Student: What is the target, and where does the binder sit?

Tutor: It is a DM2 domain-containing protein, possibly just one domain of it. An antibody Fv faces a mostly helical patch, with charged residues around a hydrophobic middle.

Student: The target sequence is: MKPLPVSPALKKFVGAPEVSRPEAVKKIWDHIKSNNLQNPANKREIRCDDKLKSIFDGKETVGMMEIAELKACGILDKENSHI

The starting antibody is: VH: EVQLVQSGAEVKKPGESLKISCKASGYSFTSHSMGWVRQMPGKGLEWMGIIWPRDSDTRYSPSFQGQVTISADKSISTAYLQWSSLKASDTAMYYCARPNNLNPGSWYWGQGTLVTVSS VL: DIQMTQSPSSLSASVGDRVTITCQASQDDLSYLNWYQQKPGKAPKLLIYDASKLQTGVPSRFSGSGSGTDFTLTISSLQPEDIATYYCQQVDMFAIVTFGQGTKVEIK

Computed backbone of the complex, before any changes:
Amino acid sequence: MKPLPVSPALKKFVGAPEVSRPEAVKKIWDHIKSNNLQNPANKREIRCDDKLKSIFDGKETVGMMEIAELKACGILDKENSHI
Amino acid sequence: EVQLVQSGAEVKKPGESLKISCKASGYSFTSHSMGWVRQMPGKGLEWMGIIWPRDSDTRYSPSFQGQVTISADKSISTAYLQWSSLKASDTAMYYCARPNNLNPGSWYWGQGTLVTVSS
Amino acid sequence: DIQMTQSPSSLSASVGDRVTITCQASQDDLSYLNWYQQKPGKAPKLLIYDASKLQTGVPSRFSGSGSGTDFTLTISSLQPEDIATYYCQQVDMFAIVTFGQGTKVEIK
């Protein structure tokens, strides 16, 4: 197992101080599916509930690849967004 | 702005070691994974594996598990691909690539490093 | 691992022809399917992402279609500058990547 450093929000979400990348991604997707958070028109786009907003820097939506990289959730630095 | 600059071409003999590099700039190096792709002469693109530089978590394609080492030095924003003992069959172009979150599933690519292994 | 079957492996066509390249993924409804163009000596260039979305700066003669396991790249009117090798690419929810074998396109 290769545990990753986790933010307080991710720690609360996964219920553990450390988590492997595949396990974190799996737990996030279990939550997504059990709460029906996928956009029906695009299953790779996720409508964040309060729990997901807490680990994804308040974003209203996140994409599958943002989850795969675990951006803004304490395992990786927040992705810079430029306008 | 995002740039992936790879080390220069290499000409080596079988049995020699080699470590090639991919230096990243224009973004936070630890905010994205970095992949490596092989292209043998006249052949297609082959995914070799990926590293997440923040924690050095790596994953290899089964075909490359145990054949190469992927690593990173986050203090200098650089990813590496390394062989302990080159074979003639390692002759190929090697690319590093980083996910492009704006176009989901796509990548920014390095310019490539040509490795030639011949006796 | 996921297998990508791309066909044909090569083709020759005339300027102005409609060219169709297919890619069959083994399975995954949560994966991204992308199309790349590669010219000799150059890194691959993104053409189509997420099966059908045209990358900025790519000519409108390129289009992508398909879903599930069967995907198609179409060049509506082949141009001389379209001589290249074309690859499909699948990326799954864990960021694992698979490429198709490639299709070499030549002008008759």
């Amino acid at each position: 197992m290769k545990p990753l450093p986790v933010s307080p929000a991710l720690k609360k979400f996964v219920g553990a101080p450390e988590v492997s990348r595949p396990e974190a991604v799996k737990k996030i997707w279990d939550h997504i599916k059990s709460n029906n958070l996928q956009n029906p028109a695009n299953k790779r786009e996720i409508r964040c509930d309060d729990k997901l907003k807490s680990i994804f820097d308040g974003k209203e939506t996140v994409g599958m690849m943002e989850i795969a990289e675990l951006k803004a959730c304490g395992i990786l630095d927040k992705e810079n967004s430029h306008i | 702005e995002v740039q992936l600059v790879q080390s220069g071409a290499e000409v080596k003999k079988p049995g020699e070691s080699l470590k090639i590099s991919c230096k990243a700039s224009g973004y936070s190096f630890t905010s994205h994974s970095m992949g490596w792709v092989r292209q043998m002469p006249g052949k297609g693109l082959e995914w070799m594996g990926i590293i997440w530089p923040r924690d050095s978590d790596t994953r290899y394609s089964p075909s490359f598990q145990g054949q190469v080492t992927i690593s990173a030095d986050k203090s200098i924003s650089t990813a590496y691909l390394q062989w302990s003992s080159l074979k003639a069959s390692d002759t190929a172009m090697y690319y590093c690539a980083r996910p492009n979150n704006l176009n989901p599933g796509s990548w920014y690519w390095g310019q490539g490093t040509l490795v030639t292994v011949s006796s | 691992d996921i297998q990508m079957t791309q066909s044909p492996s090569s083709l020759s066509a005339s300027v102005g022809d409609r060219v169709t390249i297919t890619c069959q993924a083994s399975q995954d409804d949560l994966s991204y399917l992308n199309w790349y163009q590669q010219k000799p000596g150059k890194a691959p260039k993104l053409l189509i992402y997420d099966a059908s979305k045209l990358q900025t700066g790519v000519p409108s003669r390129f289009s992508g279609s398909g879903s599930g396991t069967d995907f198609t790249l179409t060049i509506s009117s082949l141009q001389p500058e379209d001589i290249a090798t074309y690859y499909c690419q699948q990326v799954d929810m864990f960021a694992i990547v698979t490429f198709g074998q490639g299709t070499k396109v030549e002008i008759k």

How are residues labelled?

Tutor: H: and L: mark the heavy and light chains, and target residues have no prefix. Numbering is sequential along each chain. Every structure and binding outcome here is a prediction, with no measurement behind it.

Student: H:Ser31 grazes Glu69 and Lys71, and H:Arg54 forms a salt bridge with Asp77. After H:S31Y + H:R54W, does the binder attach better?

Tutor: No, it is predicted to attach far less well. The tyrosine lies against Lys71 and Asn80, with a backbone hydrogen bond to Lys71, and the tryptophan meets Leu76. These contacts may not repay the lost charge pair.

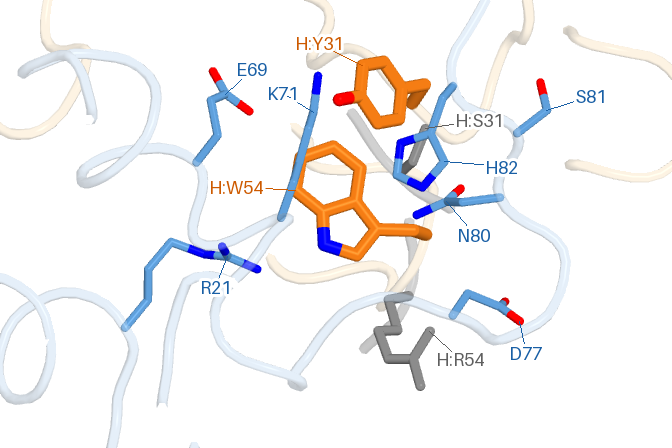
H:S31Y + H:R54W near Glu69, Lys71, Asp77 and Asn80, with old side chains gray, new ones orange and target residues blue. Here and below, any dashes link polar atoms that lie close in one sampled model; a bond that most other predictions lack is treated as absent in the text.

Student: H:Trp52 rests on Arg21, and L:Ala95 skims Met65 and Ala68. Would H:W52D + L:A95I impair recognition?

Tutor: Yes, severely, in the prediction. The isoleucine reaches Met64, Met65 and Ala68, while the aspartate pairs with Lys71 but sits near negative Glu69. The binder shifts, breaking the H:Asp55 bridge to Arg21. Charge repulsion or added bulk could be responsible.

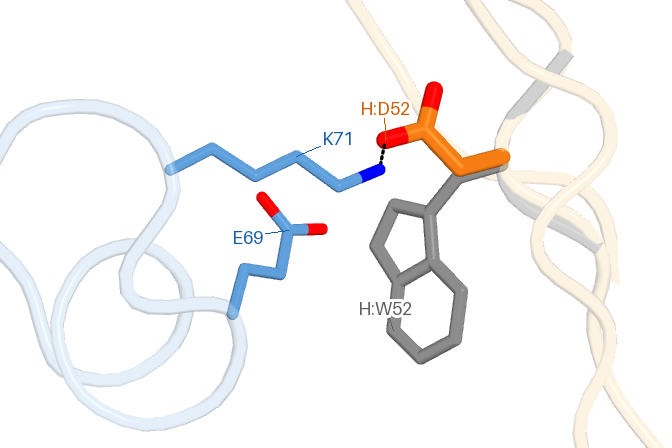
H:W52D with Glu69 and Lys71, the old binder overlaid on the new pose.

Student: H:Ser33 hydrogen-bonds to Glu69 through backbone and side chain, and H:Asp57 pairs with Arg21. Which way does binding move with H:S33E + H:D57V?

Tutor: Sharply downward, as modelled. Valine touches Met1 and Leu4 but cannot form a salt bridge. Glutamate replaces the bonds to Glu69 with a likely repulsion.

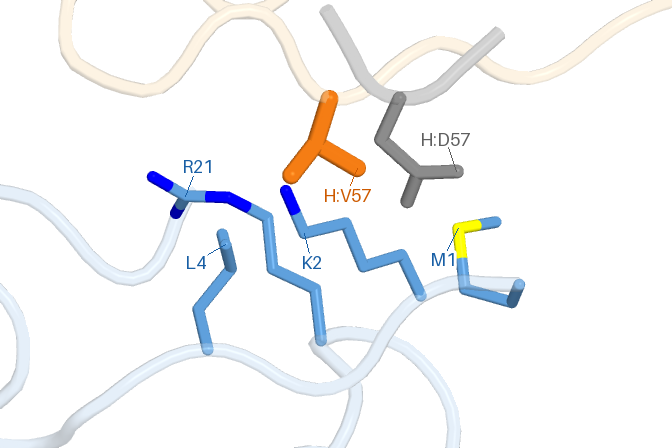
H:D57V with Met1, Leu4 and Arg21.

Student: H:Asn101 hardly reaches Lys71, while L:Tyr32 lies against Arg44, Met64 and Met65. Does H:N101S + L:Y32K improve attachment?

Tutor: No, predicted attachment weakens. Serine hydrogen-bonds to Lys71, but lysine only brushes Arg44. A flexible positive side chain probably suits neither the methionines nor the arginine.

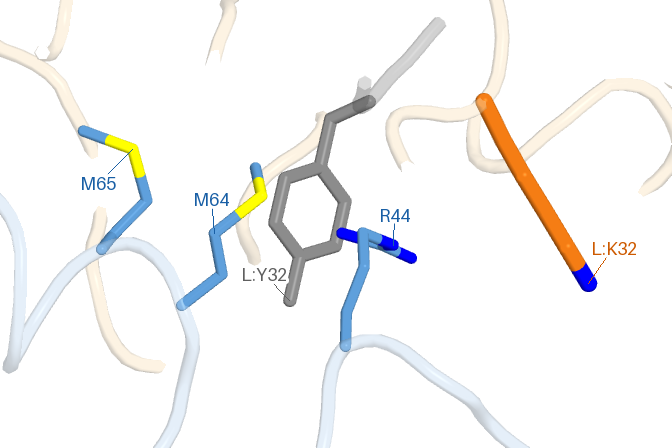
L:Y32K with Arg44, Met64 and Met65.

Student: H:T30M + L:Y32H replaces that same tyrosine and a threonine that grazes Asp77. Is it true that recognition suffers?

Tutor: True, the predicted loss is large. The new methionine finds no lasting partner, and histidine keeps Arg44 but misses Met64 and Met65. Its smaller, more polar ring seems a poor cover for them.

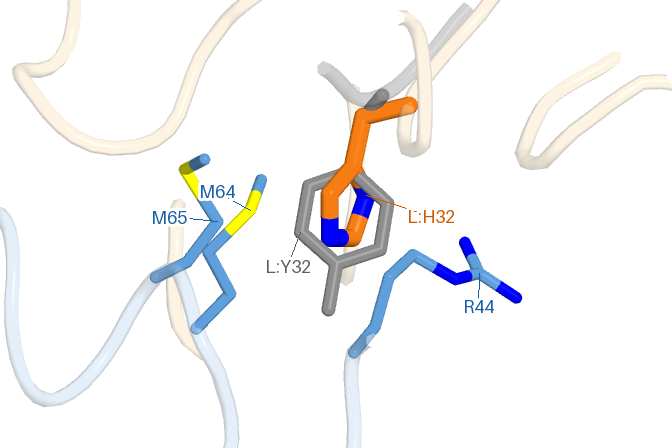
L:Y32H with Arg44, Met64 and Met65.

Student: H:Asp55 and H:Asp57 both pair with Arg21, and H:Asp55 also touches Leu4. Where does binding go with H:D55S + H:D57Y?

Tutor: Nowhere; predicted binding stays about flat, so the baseline stands. The binder repositions, with serine bonding to Glu69 and tyrosine lying against Arg21 and Glu69. These new contacts may offset the lost salt bridges and H:Ser33 bonds.

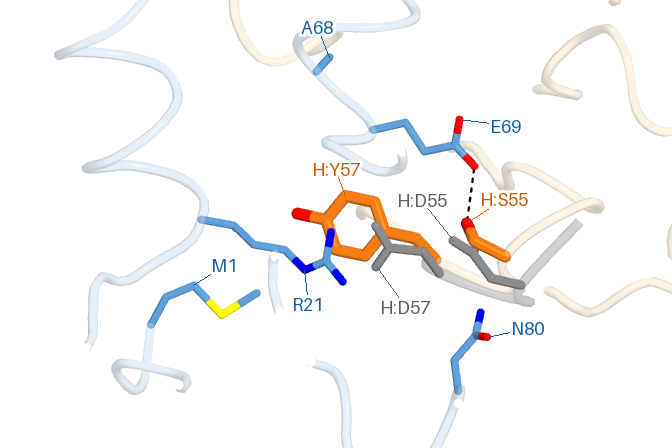
H:D55S + H:D57Y with Arg21, Ala68 and Glu69, the old binder overlaid on the new pose.

Student: H:Ser28 has no lasting contact, and L:Asp92 skims Met64 and Met65. Does the binder attach better after H:S28D + L:D92P?

Tutor: No, it is predicted to do far worse, and its placement is too uncertain to read contacts. Proline might distort the loop carrying L:Met93 and L:Phe94, but that is conjecture.

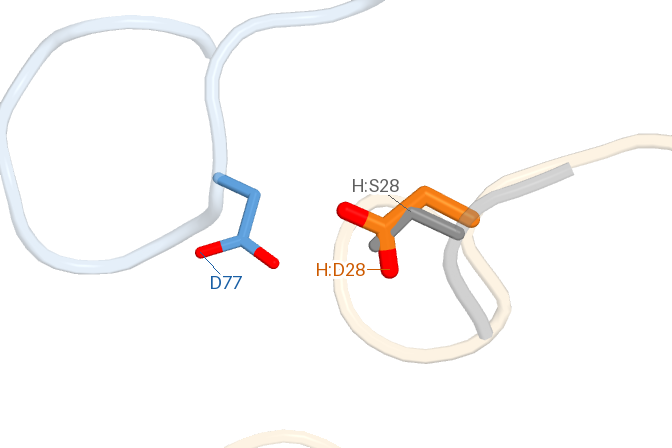
H:S28D with Asp77, the mutant overlaid on the baseline pose.

Student: H:D57F + H:G105A replaces an aspartate paired with Arg21 and a glycine that brushes Met65. Would that impair recognition?

Tutor: No, computed recognition stays about steady, and neither change is kept. Alanine makes no stable contact, while phenylalanine settles on Arg21 and Pro22. An aromatic face against arginine can apparently substitute for the salt bridge.

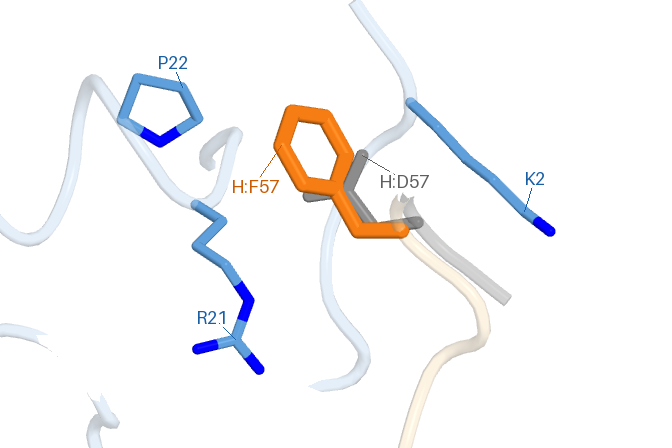
H:D57F with Arg21 and Pro22.

Student: L:Tyr32 covers Arg44 and both methionines, and L:Met93 touches Trp29 and Met64. Which direction does binding take with L:Y32F + L:M93A?

Tutor: Downward, in the prediction. Phenylalanine keeps the tyrosine's partners, but alanine retains only Met64. Uncovering Trp29 is a plausible cost, though the missing hydroxyl may matter too.

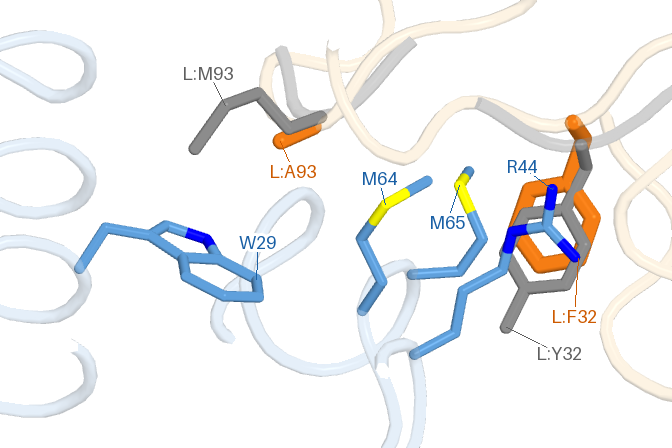
L:Y32F + L:M93A with Trp29, Arg44, Met64 and Met65.

Student: H:Asp55 contacts Arg21 and Leu4, and L:Phe94 sits on Pro22 and Val25. Is attachment better with H:D55Q + L:F94M?

Tutor: No, modelled attachment is poorer. Glutamine touches Leu4 and Leu76 and makes a neutral hydrogen bond to Arg21, while methionine keeps Pro22 and Val25. Losing either the charge or the flat ring could explain it.

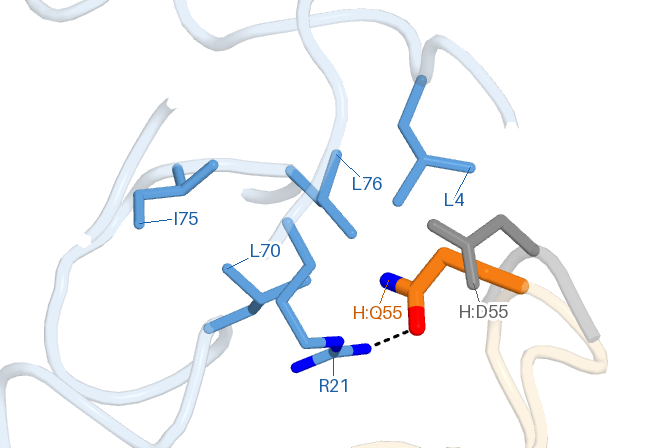
H:D55Q with Leu4, Arg21 and Leu76.

Student: L:S31A + L:F94Y alters that phenylalanine and a serine whose backbone bonds to Arg44. Recognition would be impaired: true?

Tutor: Not true; predicted recognition improves, and this mutant becomes the baseline. Alanine keeps the backbone bond, which needs no particular side chain, and tyrosine keeps Pro22 and Val25. L:Leu30 gains a backbone bond to Arg44 and H:His32 meets Lys71, so the benefit may be indirect.

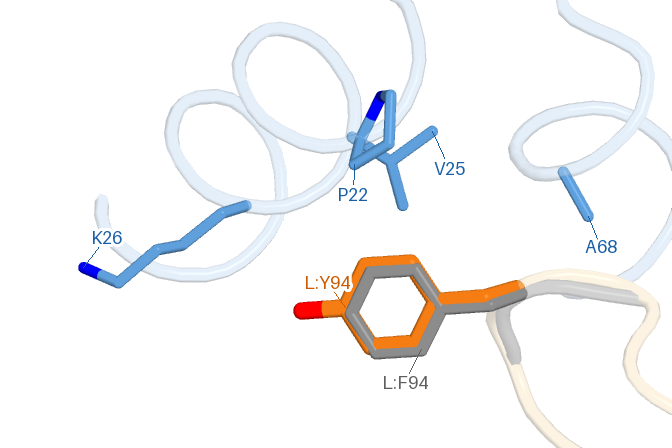
L:F94Y with Pro22, Val25, Lys26 and Ala68.

Student: In this baseline H:Asp57 contacts Arg21 and Leu4, and L:Asp29 grazes Arg44. How does binding move with H:D57G + L:D29L?

Tutor: Steeply downward, by prediction. Glycine scarcely reaches Arg21, leucine only brushes Met64, and H:Ser33 loses Glu69. Unlike the aromatic replacements, glycine presumably offers nothing in exchange for the salt bridge.

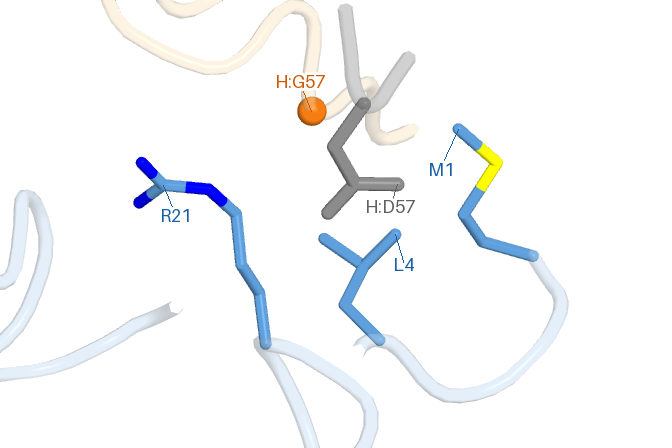
H:D57G with Met1, Leu4 and Arg21.

Student: L:Ala31 bonds to Arg44 through its backbone, and L:Met93 lies on Trp29 and Met64. Does the binder attach better after L:A31R + L:M93I?

Tutor: Yes, it is predicted to, and both changes enter the baseline. Arginine only skims Arg44 and Met64, while isoleucine keeps Trp29 and Met64. L:Leu30 trades its backbone bond for packing against Arg44 and Met64. A snugger hydrophobic fit is possible, but neither change is isolated.

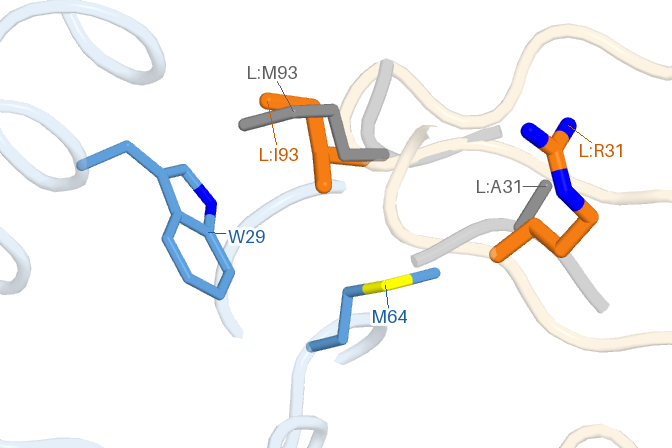
L:A31R + L:M93I with Trp29 and Met64.

Student: Now H:His32 only grazes Glu69 and Lys71, and H:Pro99 has no regular partner. Would H:H32S + H:P99F impair recognition?

Tutor: No, computed recognition improves, making this the baseline. Serine hydrogen-bonds to Glu69, and phenylalanine lies against Met65 and Glu69. Putting two nearly idle positions to work seems to outweigh H:Arg98 coming near the like-charged Lys71.

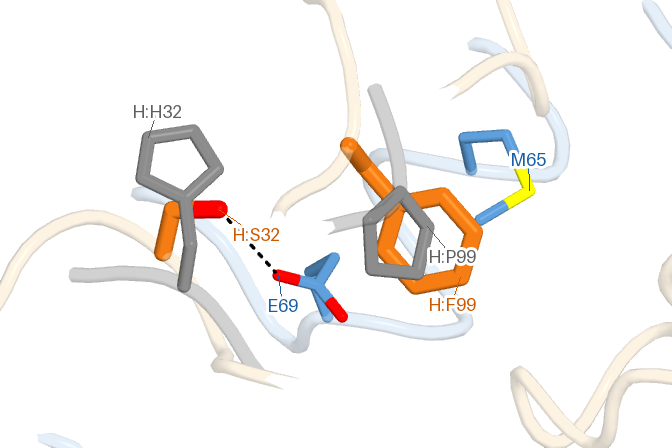
H:H32S + H:P99F with Met65 and Glu69.

Student: H:Asp55 pairs with Arg21, and in this baseline the L:Arg31 backbone bonds to Arg44. Which way does binding go with H:D55N + L:R31F?

Tutor: Far downward, as modelled. Phenylalanine meets Trp29, Lys43, Arg44 and Met64, but asparagine leaves Arg21 and barely reaches Glu69 and Lys71. The binder shifts, and H:Ser33 and H:Trp52 lose their usual partners. The new ring may fit only at the expense of those contacts.

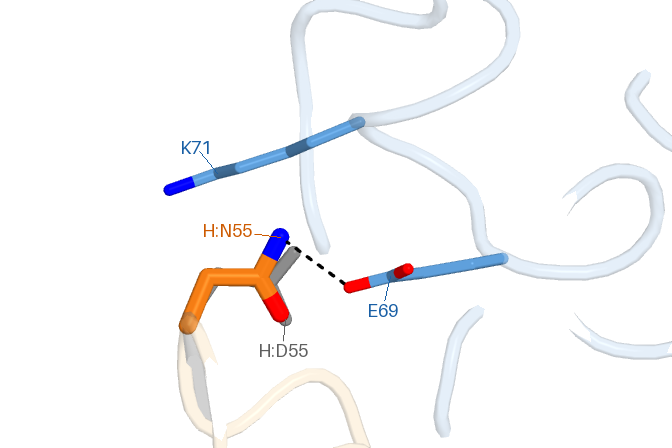
H:D55N with Glu69 and Lys71, the old binder overlaid on the new pose.

Student: H:Ser31 brushes Lys71, and L:Asp50 forms a salt bridge with Arg44. Does H:S31T + L:D50K give better attachment?

Tutor: No, predicted attachment is far poorer, with no reliable binding position. Reversing the charge opposite Arg44 is the likelier cause, though the threonine cannot be excluded.

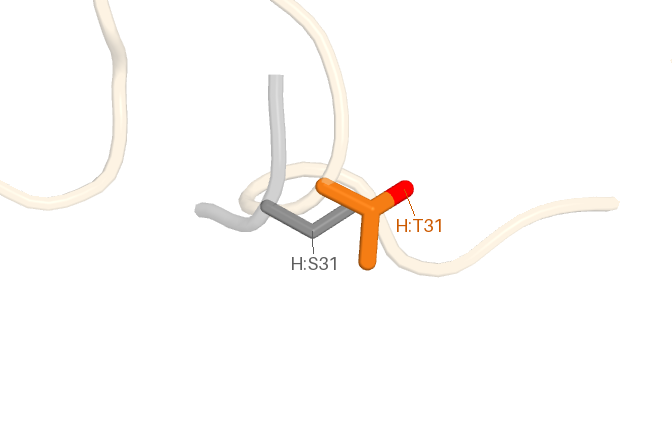
H:S31T, the mutant overlaid on the baseline pose, with no target residue near enough to draw.

Student: H:Ser33 bonds to Glu69, and L:Tyr94 covers Pro22 and Val25. Is it true that H:S33E + L:Y94F impairs recognition?

Tutor: True, greatly so in the prediction, and the binder's placement is uncertain. Phenylalanine served at L:94 originally, whereas both mutants with H:Glu33 fare badly, which suggests repulsion from Glu69.

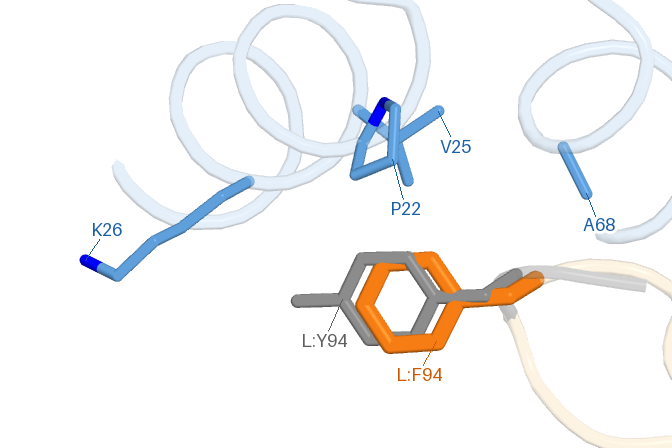
L:Y94F with Pro22, Val25, Lys26 and Ala68.

Student: Which design comes out best overall?

Tutor: The one carrying H:H32S + H:P99F + L:S31R + L:M93I + L:F94Y. It is predicted to bind far better than the start, with a confidently modelled interface.

Its sequence is: VH: EVQLVQSGAEVKKPGESLKISCKASGYSFTSSSMGWVRQMPGKGLEWMGIIWPRDSDTRYSPSFQGQVTISADKSISTAYLQWSSLKASDTAMYYCARFNNLNPGSWYWGQGTLVTVSS VL: DIQMTQSPSSLSASVGDRVTITCQASQDDLRYLNWYQQKPGKAPKLLIYDASKLQTGVPSRFSGSGSGTDFTLTISSLQPEDIATYYCQQVDIYAIVTFGQGTKVEIK

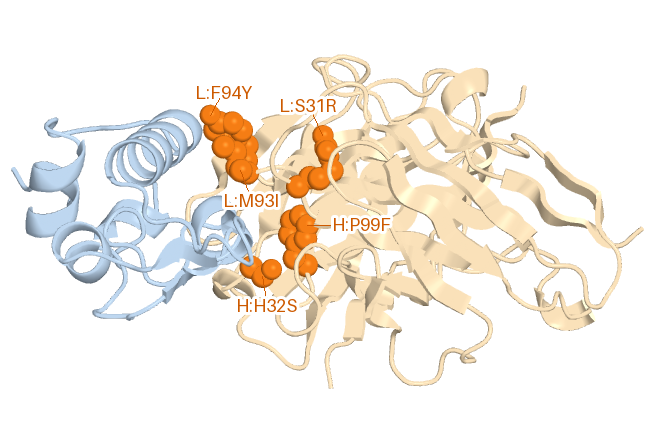
The final complex, with the target pale blue, the binder pale orange and side chains that differ from the start as orange spheres.

Student: What does this target want from a binder?

Tutor: With the caution that changes come in pairs, the predictions favor hydrophobic cover across Trp29, Met64 and Met65: leucine at L:30, tyrosine at L:32, valine at L:91, isoleucine at L:93 and phenylalanine at H:99. An aromatic ring at L:94 suits Pro22 and Val25.

Around that patch, they favor small hydrogen-bonding serines at H:32 and H:33 for Glu69, and aspartate at L:50 for Arg44, which also bonds to the L:31 backbone. Arg21 is served by tryptophan at H:52, aspartate at H:55, and aspartate or an aromatic ring at H:57.

They disfavor acids near Glu69, positive charge at L:32 or L:50, shrinking L:32, L:93 or H:57, and possibly proline at L:92. Extra contacts are not expected to help if they cost the existing ones.